Side-chain replacements in a nanobody designed against the Bacteroidota protein PAI 1

The target was protease synthase and sporulation negative regulatory protein PAI 1 from Bacteroidota, possibly a single domain of it. Its site combined strands, helices and loops, with both hydrophobic and charged side chains. All structures and outcomes were computed, and none was measured.

Target sequence: MAELCHDESEFYFAVLENNVIGYLKINTGQAQTENQSLQALEIERIYVLQEFHGRKVGQLLFEKALALAQKKAVSFIWLGVWEKNSRAINFYRKNGFVAFDKHIFQLGDDKQIDIMMKKTIQLQHG

Starting nanobody sequence: EVQLVESGGGLVQAGGSLRLFCAASGFTYHNPLDAWLRQAPGKRREWVALIPSDGRTFYADSVKDRFTISRDNAKNTVSLQMNSLKPEDTAIYFCARLLELFDQLWGQGTQVTVSS

Structure prediction before any mutation:
Amino acid sequence: MAELCHDESEFYFAVLENNVIGYLKINTGQAQTENQSLQALEIERIYVLQEFHGRKVGQLLFEKALALAQKKAVSFIWLGVWEKNSRAINFYRKNGFVAFDKHIFQLGDDKQIDIMMKKTIQLQHG
Amino acid sequence: EVQLVESGGGLVQAGGSLRLFCAASGFTYHNPLDAWLRQAPGKRREWVALIPSDGRTFYADSVKDRFTISRDNAKNTVSLQMNSLKPEDTAIYFCARLLELFDQLWGQGTQVTVSS
């Protein structure tokens, strides 16, 4: 797999034979979409092309985000995920995320609720 | 209930242009990630263009500078302007709305045929 990085926000692509099969966007510092600590990393999106579900591409992209969080020495990773996206919520829960808040988005007559989740990063000593 | 419908495909001479449209109904998400992909006969489906919620655009190298993706949030539509078409652009084109990880909405596709 190959990765592509973009200067303005960190974008990573999982690539197989010149085809993008997955996508990761992270934000740090002032680029985060909500007011969180400057010692945090936001996962804005992980996406996996349908043909590659069950091949651990999502886990690979998450592990990239985790490695970046450790390299940047952040205190935690956070994200918002639509409350009805149970598969994604389960994925993040299995990776050590816990829910800590709910944020409401009103789109016309539609109300969408994101479950805010975070994972604390333990720094290595030694 | 939630559907993506592509339109604008057809037969066109090499060097010509087409504009594809994708209309989403029944669902609007506050943080959309939209894409066009294509599948040529006997080939695997490949990405063509991508537009996240912040409106930045990303393109496959094979279409860069010829294709333009755009989104109209008020109309809940995504479009793909295709210029300088080549026979190798012949494919079924799919629009997609990509949610977190494994949740994806796909259209049924629209055929684009570029004759030499």
């Amino acid at each position: 797999m190959a990765e592509l990085c973009h200067d303005e926000s960190e974008f990573y692509f999982a690539v197989l034979e010149n085809n993008v099969i997955g996508y990761l966007k992270i934000n740090t510092g002032q680029a985060q979409t909500e007011n969180q600590s400057l010692q945090a990393l936001e996962i804005e999106r992980i996406y996996v092309l349908q043909e590659f579900h069950g091949r651990k591409v999502g886990q690979l992209l998450f592990e990239k985000a985790l490695a970046l969080a450790q390299k940047k020495a952040v205190s935690f990773i956070w994200l918002g995920v639509w409350e009805k996206n149970s598969r994604a919520i389960n994925f993040y829960r299995k990776n050590g995320f816990v829910a800590f808040d709910k944020h409401i988005f009103q789109l016309g007559d539609d109300k969408q609720i994101d479950i805010m989740m975070k994972k604390t990063i333990q720094l290595q000593h030694g | 209930e939630v559907q993506l419908v592509e339109s604008g495909g057809g037969l066109v001479q090499a060097g010509g242009s087409l504009r594809l449209f994708c209309a989403a109904s029944g669902f609007t998400y506050h943080n959309p990630l939209d894409a066009w992909l294509r599948q040529a006969p006997g080939k695997r489906r490949e990405w063509v263009a991508l537009i996240p919620s912040d409106g930045r655009t990303f393109y496959a190298d094979s279409v860069k500078d010829r294709f333009t993706i755009s989104r109209d949030n008020a109309k809940n539509t995504v479009s793909l302007q295709m210029n300088s078409l080549k026979p190798e652009d012949t494919a079924i084109y799919f629009c997609a709305r990509l949610l977190e990880l494994f949740d994806q909405l796909w259209g049924q596709g629209t055929q684009v045929t570029v004759s030499s």

Residues are numbered sequentially along each chain, without an antibody numbering scheme. Initially, the binder's CDR1 lay against target W82, F105 and D114, its CDR2 against target F11, F13 and Y23, and its CDR3 against target R45, I46, F91 and Y92. Each trial was built on and compared with the best design so far, called the baseline.

Trial 1, F58→Y/F102→N, was predicted to impair binding. In CDR2, tyrosine kept the contact with target F11 but exchanged F13 for L4. In CDR3, F102 had rested against target H53 and R87, whereas the smaller, polar asparagine reached only R87. The binder's framework also lost backbone hydrogen bonds to target N19.

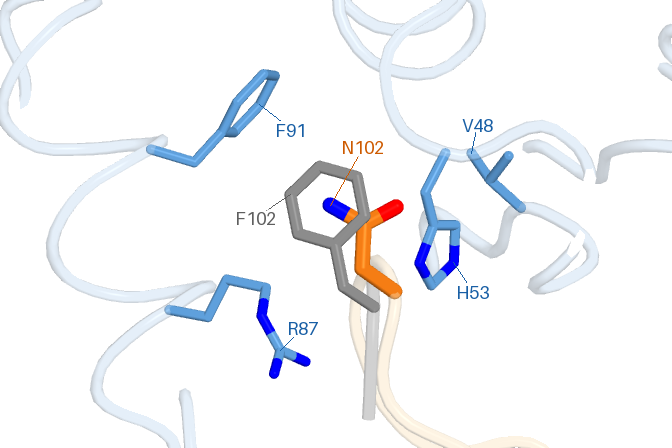
F102→N beside target V48, H53, R87 and F91, with the old side chain gray, the new one orange and target residues blue. Here and below, any dashes link polar atoms that lie close in one sampled model; the discussion ignores those that don't recur across predictions.

In trial 2, L33→R/L101→F gave a large predicted loss, and the binder could not be placed reliably. L33 in CDR1 had lain against target Y23, R45 and Y47, where arginine would bring like charges together. L101 in CDR3 had nestled among target I46, A88, F91 and Y92, which phenylalanine may have crowded.

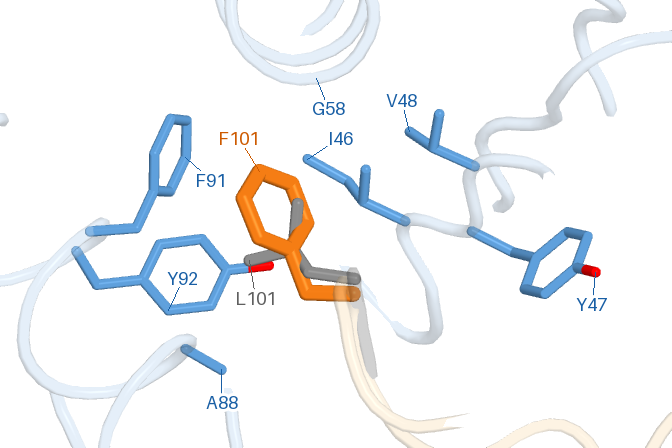
L101→F among target I46, A88, F91 and Y92.

H30→I/F58→D, in trial 3, came out far behind in the prediction, with no dependable pose. H30 in CDR1 had touched target F105 and L107 while hydrogen-bonding to D114, a bond that an isoleucine side chain cannot make. Aspartate at binder position 58 would set a charge against target F11 and F13. Either change could have been responsible.

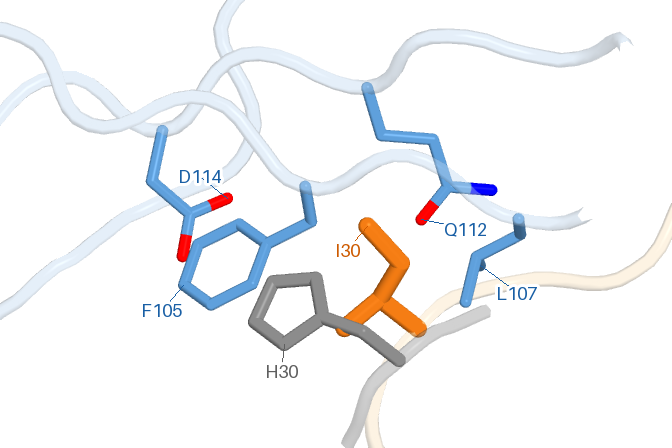
H30→I, laid onto the earlier pose, near target F105, L107, Q112 and D114.

For trial 4, L101→F/Q104→I, the predicted effect was strongly negative and the pose uncertain. Q104 in CDR3 had hydrogen-bonded to target H53 and the backbone of V48 and Q50, and isoleucine has no polar group to take over. Phenylalanine at binder position 101 again accompanied a loss, though it was not tested alone.

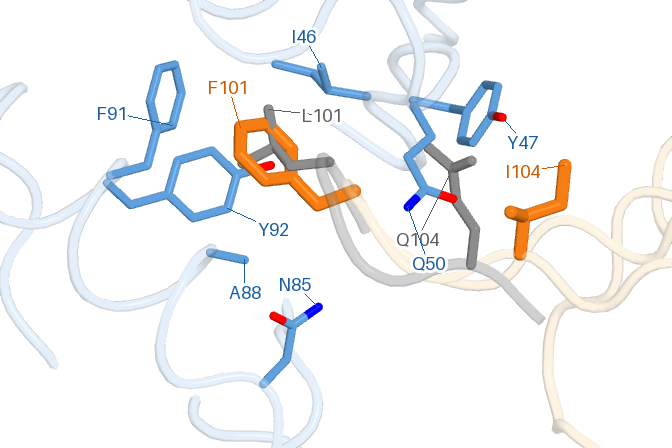
L101→F/Q104→I with target I46, Y47, Q50, F91 and Y92.

Trial 5, F27→I/R56→Q, left predicted binding about the same and was not retained. In CDR1, isoleucine gave up the phenylalanine's contact with target W82 and only grazed D110 and Q112. In CDR2, glutamine lay against target F11 as arginine had. Neither original side chain appeared essential.

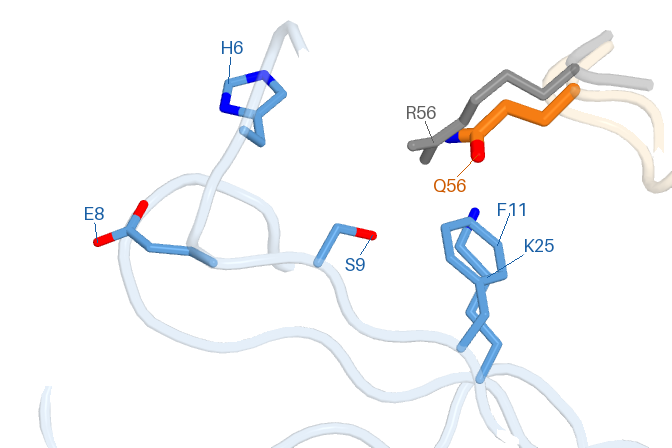
R56→Q near target E8, F11 and K25.

E100→W/L101→Y, in trial 6, was expected to reduce affinity. E100 in CDR3 had formed a salt bridge with target R45 and hydrogen bonds with Y92 and the I46 backbone, whereas tryptophan made only glancing contacts. Tyrosine at binder position 101 still met target A88 and Y92 but lost the backbone pairing with I46 and V48. The rings were probably too bulky together for the loop to seat as before.

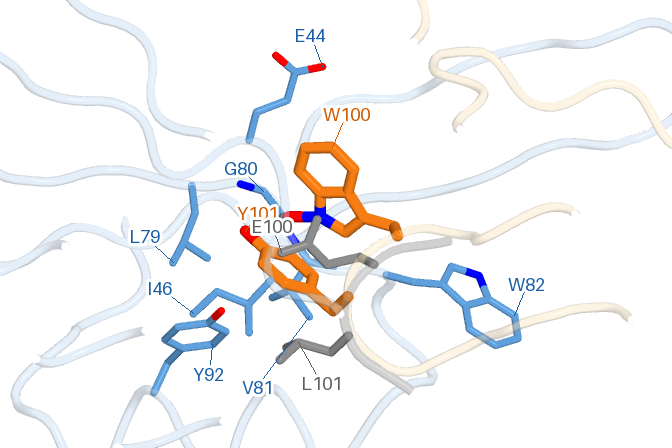
E100→W/L101→Y near target I46, V81, W82 and Y92, with the old binder laid onto the new pose.

Trial 7, E100→D/L101→G, also came out behind in the prediction, although no trustworthy pose was available to explain it. Aspartate has a shorter reach toward target R45 and Y92. Glycine would loosen the loop and vacate the space beside target I46 and F91.

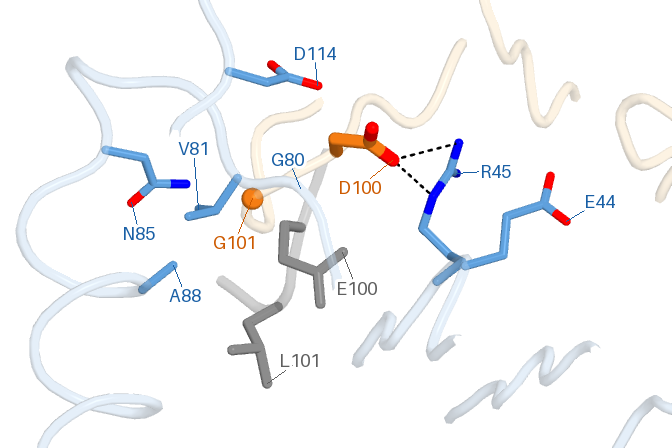
E100→D/L101→G near target R45, V81, N85 and A88.

In trial 8, F58→H/E100→Q produced a large predicted gain. Histidine preserved the contacts with target F11 and F13 and added Y23. Glutamine gave up the salt bridge to target R45, kept the hydrogen bonds to N85 and Y92, and made a new one to the G80 backbone. An amide can donate hydrogen bonds and is less costly to bury than a carboxylate, which may suit the surroundings of target I46 and V81. The shares of the gain could not be separated, and both replacements entered the baseline.

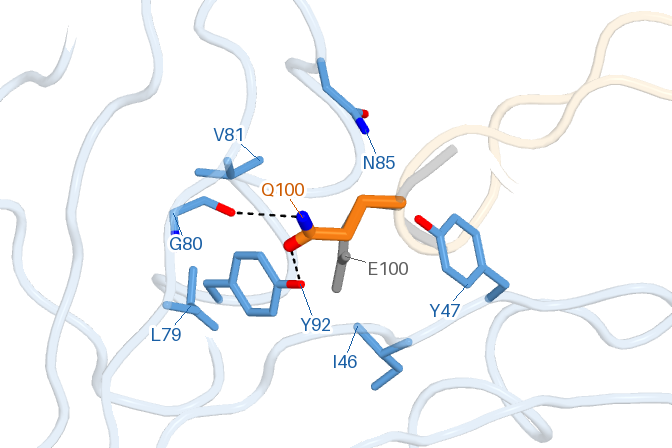
E100→Q among target I46, G80, V81, N85 and Y92.

Trial 9, F27→Y/R56→E, was predicted to improve binding. In the baseline, binder R56 sat close to the like charge of target K25, whereas glutamate formed salt bridges with target K25 and R45. Tyrosine at binder position 27 lay against target D110 instead of W82. Turning repulsion into attraction was a plausible cause, particularly as merely removing the charge had accompanied no change in trial 5, but the tyrosine may also have contributed. Both replacements were carried forward.

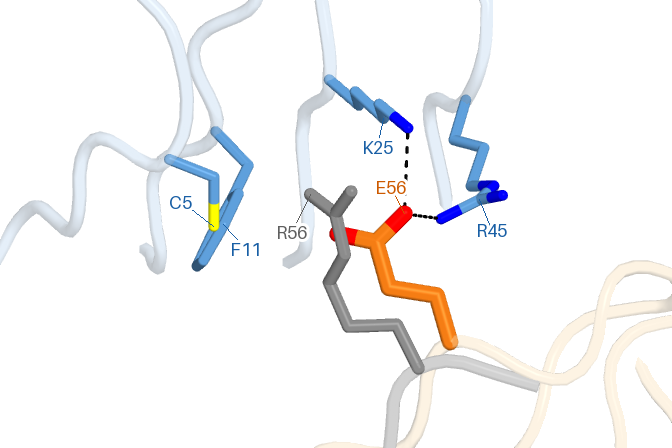
R56→E with target F11, K25 and R45.

With L99→P/F102→I, trial 10 was expected to reduce affinity sharply. Proline lost the contact that L99 in CDR3 had made with target W82, and may have constrained the loop. Binder F102 had by now spread across target V48, G54, R55, R87 and F91, while isoleucine met only N85 and R87. The salt bridge from binder E56 to target K25 also disappeared.

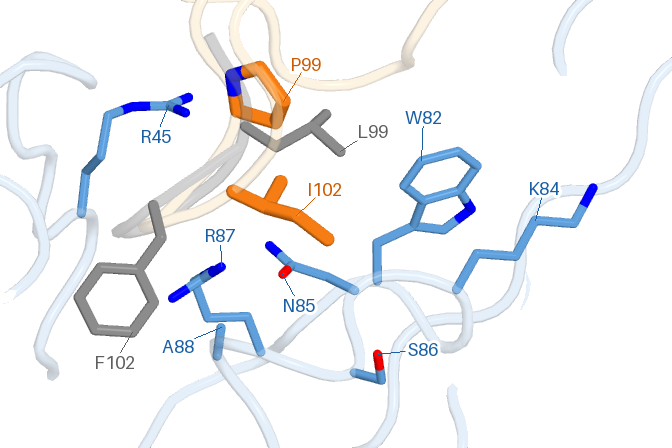
L99→P/F102→I near target R45, W82, N85 and R87.

The predicted effect of Y29→L/F102→L, in trial 11, was negative. Leucine at position 29 in CDR1 still touched target W82 but lacked the tyrosine's hydrogen bond to D114. At binder position 102, leucine reached only target N85 and R87, suggesting that hydrophobicity alone could not replace a broad ring. Neighboring binder D103 lost its salt bridge to target R87.

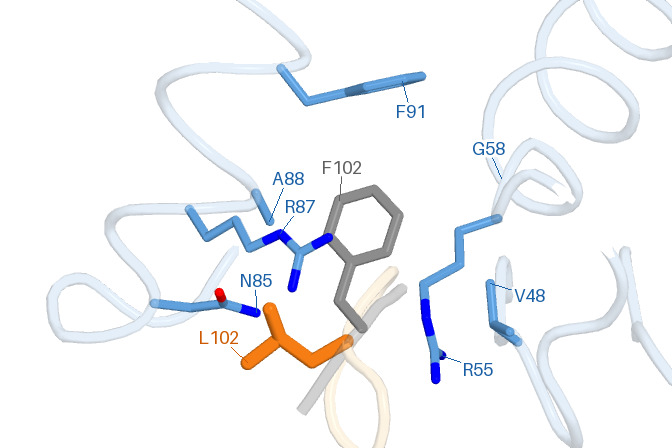
F102→L near target V48, R55, N85, R87 and F91.

Trial 12, H58→F/Q100→E, was predicted to impair binding severely. These replacements restored the starting residues. Phenylalanine lost the histidine's contact and hydrogen bond with target Y23. Glutamate regained the salt bridge to target R45 but lost the bond to the G80 backbone, while binder D54 lost its own pairing with that arginine. The result supported the histidine and glutamine jointly and showed that a salt bridge at position 100 did not ensure a better prediction.

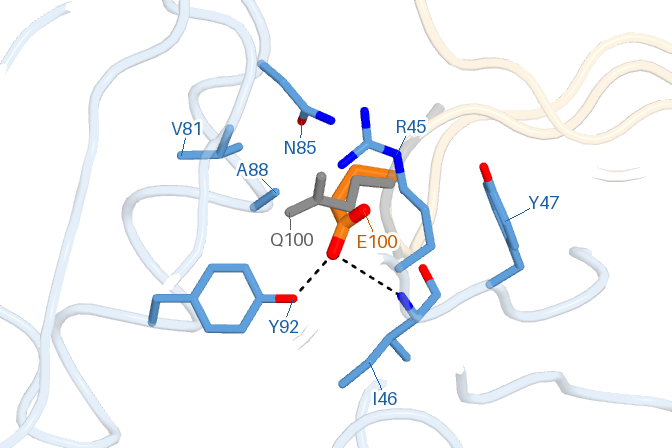
Q100→E among target R45, I46, V81, N85 and Y92.

Y29→I/Q100→W, in trial 13, brought a large predicted loss and a shifted pose. Isoleucine left target W82 and D114 and merely brushed L107 and Q112. Tryptophan lay against target G80, V81 and W82 without the glutamine's hydrogen bonds. Binder T28 and H30 also lost their backbone bonds to target Q112, consistent with displacement of CDR1.

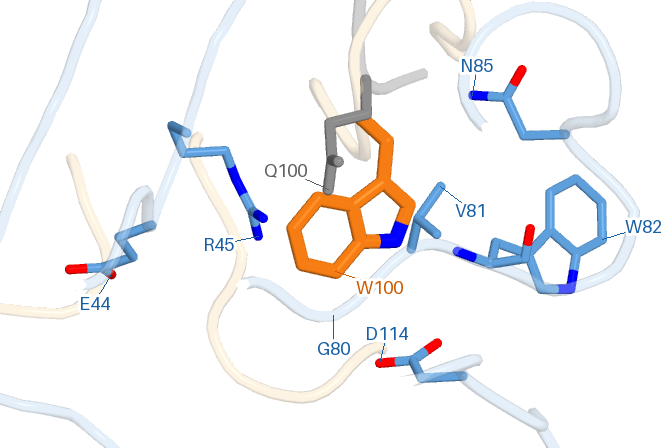
Q100→W near target G80, V81, W82 and N85.

In trial 14, D54→P/F102→V came out behind in the prediction. D54 in CDR2 had paired with target R45 despite lying near acidic E44, and proline made no lasting contact. Valine scarcely reached target N85 and R87, leaving the phenylalanine's patch uncovered. Binder E56 also lost its salt bridge to target R45, so any relief of repulsion was apparently outweighed.

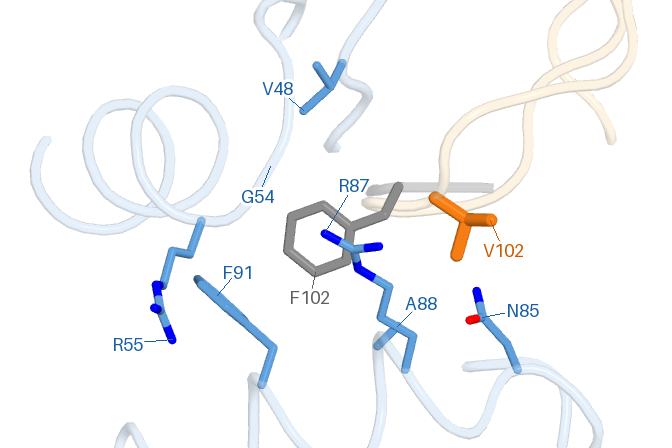
F102→V near target V48, G54, R55, R87 and F91.

Trial 15, L50→Y/L101→V, had a strongly negative predicted effect. In CDR2, tyrosine touched target V20 where leucine had touched Y23. Valine kept the backbone pairing with target I46 and V48 but no longer filled the space against I46, and binder F102 lost contact with target V48. These modest changes did not fully explain the size of the loss.

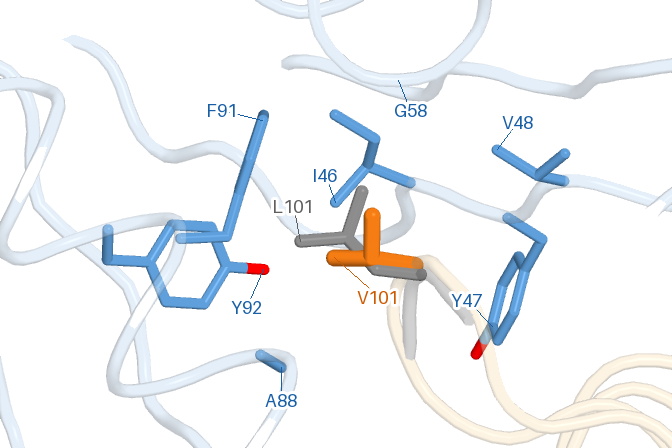
L101→V among target I46, V48, A88, F91 and Y92.

The best design overall came from trial 9 and carried F27→Y/R56→E/F58→H/E100→Q. It came out far ahead of the start in the prediction, with a confidently modelled interface.

Final nanobody sequence: EVQLVESGGGLVQAGGSLRLFCAASGYTYHNPLDAWLRQAPGKRREWVALIPSDGETHYADSVKDRFTISRDNAKNTVSLQMNSLKPEDTAIYFCARLLQLFDQLWGQGTQVTVSS

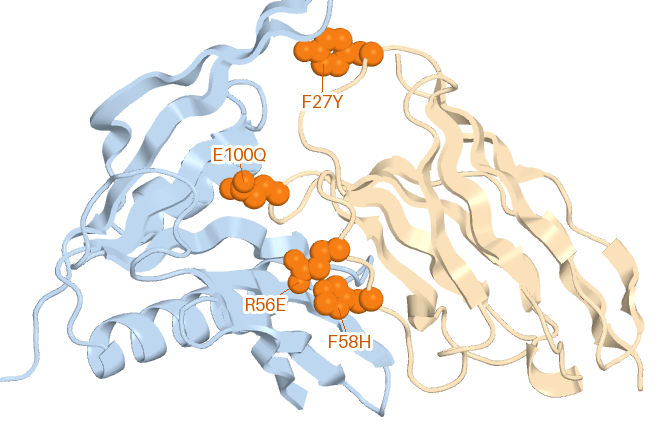
The final complex, with the target pale blue, the binder pale orange and side chains differing from the start as orange spheres.

Because replacements were made in pairs, the preferences at individual positions remain inferences. In CDR3, the predictions favored a neutral amide at position 100, bonded to target G80, N85 and Y92. They favored leucine at 101, fitted among target I46, A88, F91 and Y92 with its backbone paired to the target's strand, and phenylalanine at 102, covering the surface from target V48 to R87 and F91. Binder L99 against target W82 and the polar Q104 beside target V48 and Q50 completed this region.

In CDR2, the predictions favored acidic residues at 54 and 56 facing target K25 and R45, leucine at 50 against target Y23, and histidine at 58, a ring able both to meet target F11 and F13 and to hydrogen-bond to Y23. In CDR1, they favored Y29 and H30, rings with polar groups directed at target D114, and a hydrophobic L33, while position 27 seemed more tolerant. The changes they disfavored were tryptophan or an acid at 100, larger or smaller residues at 101, loss of the ring at 102, proline at 54 or 99, and aliphatic side chains in place of the hydrogen-bonding ones at 29, 30 and 104.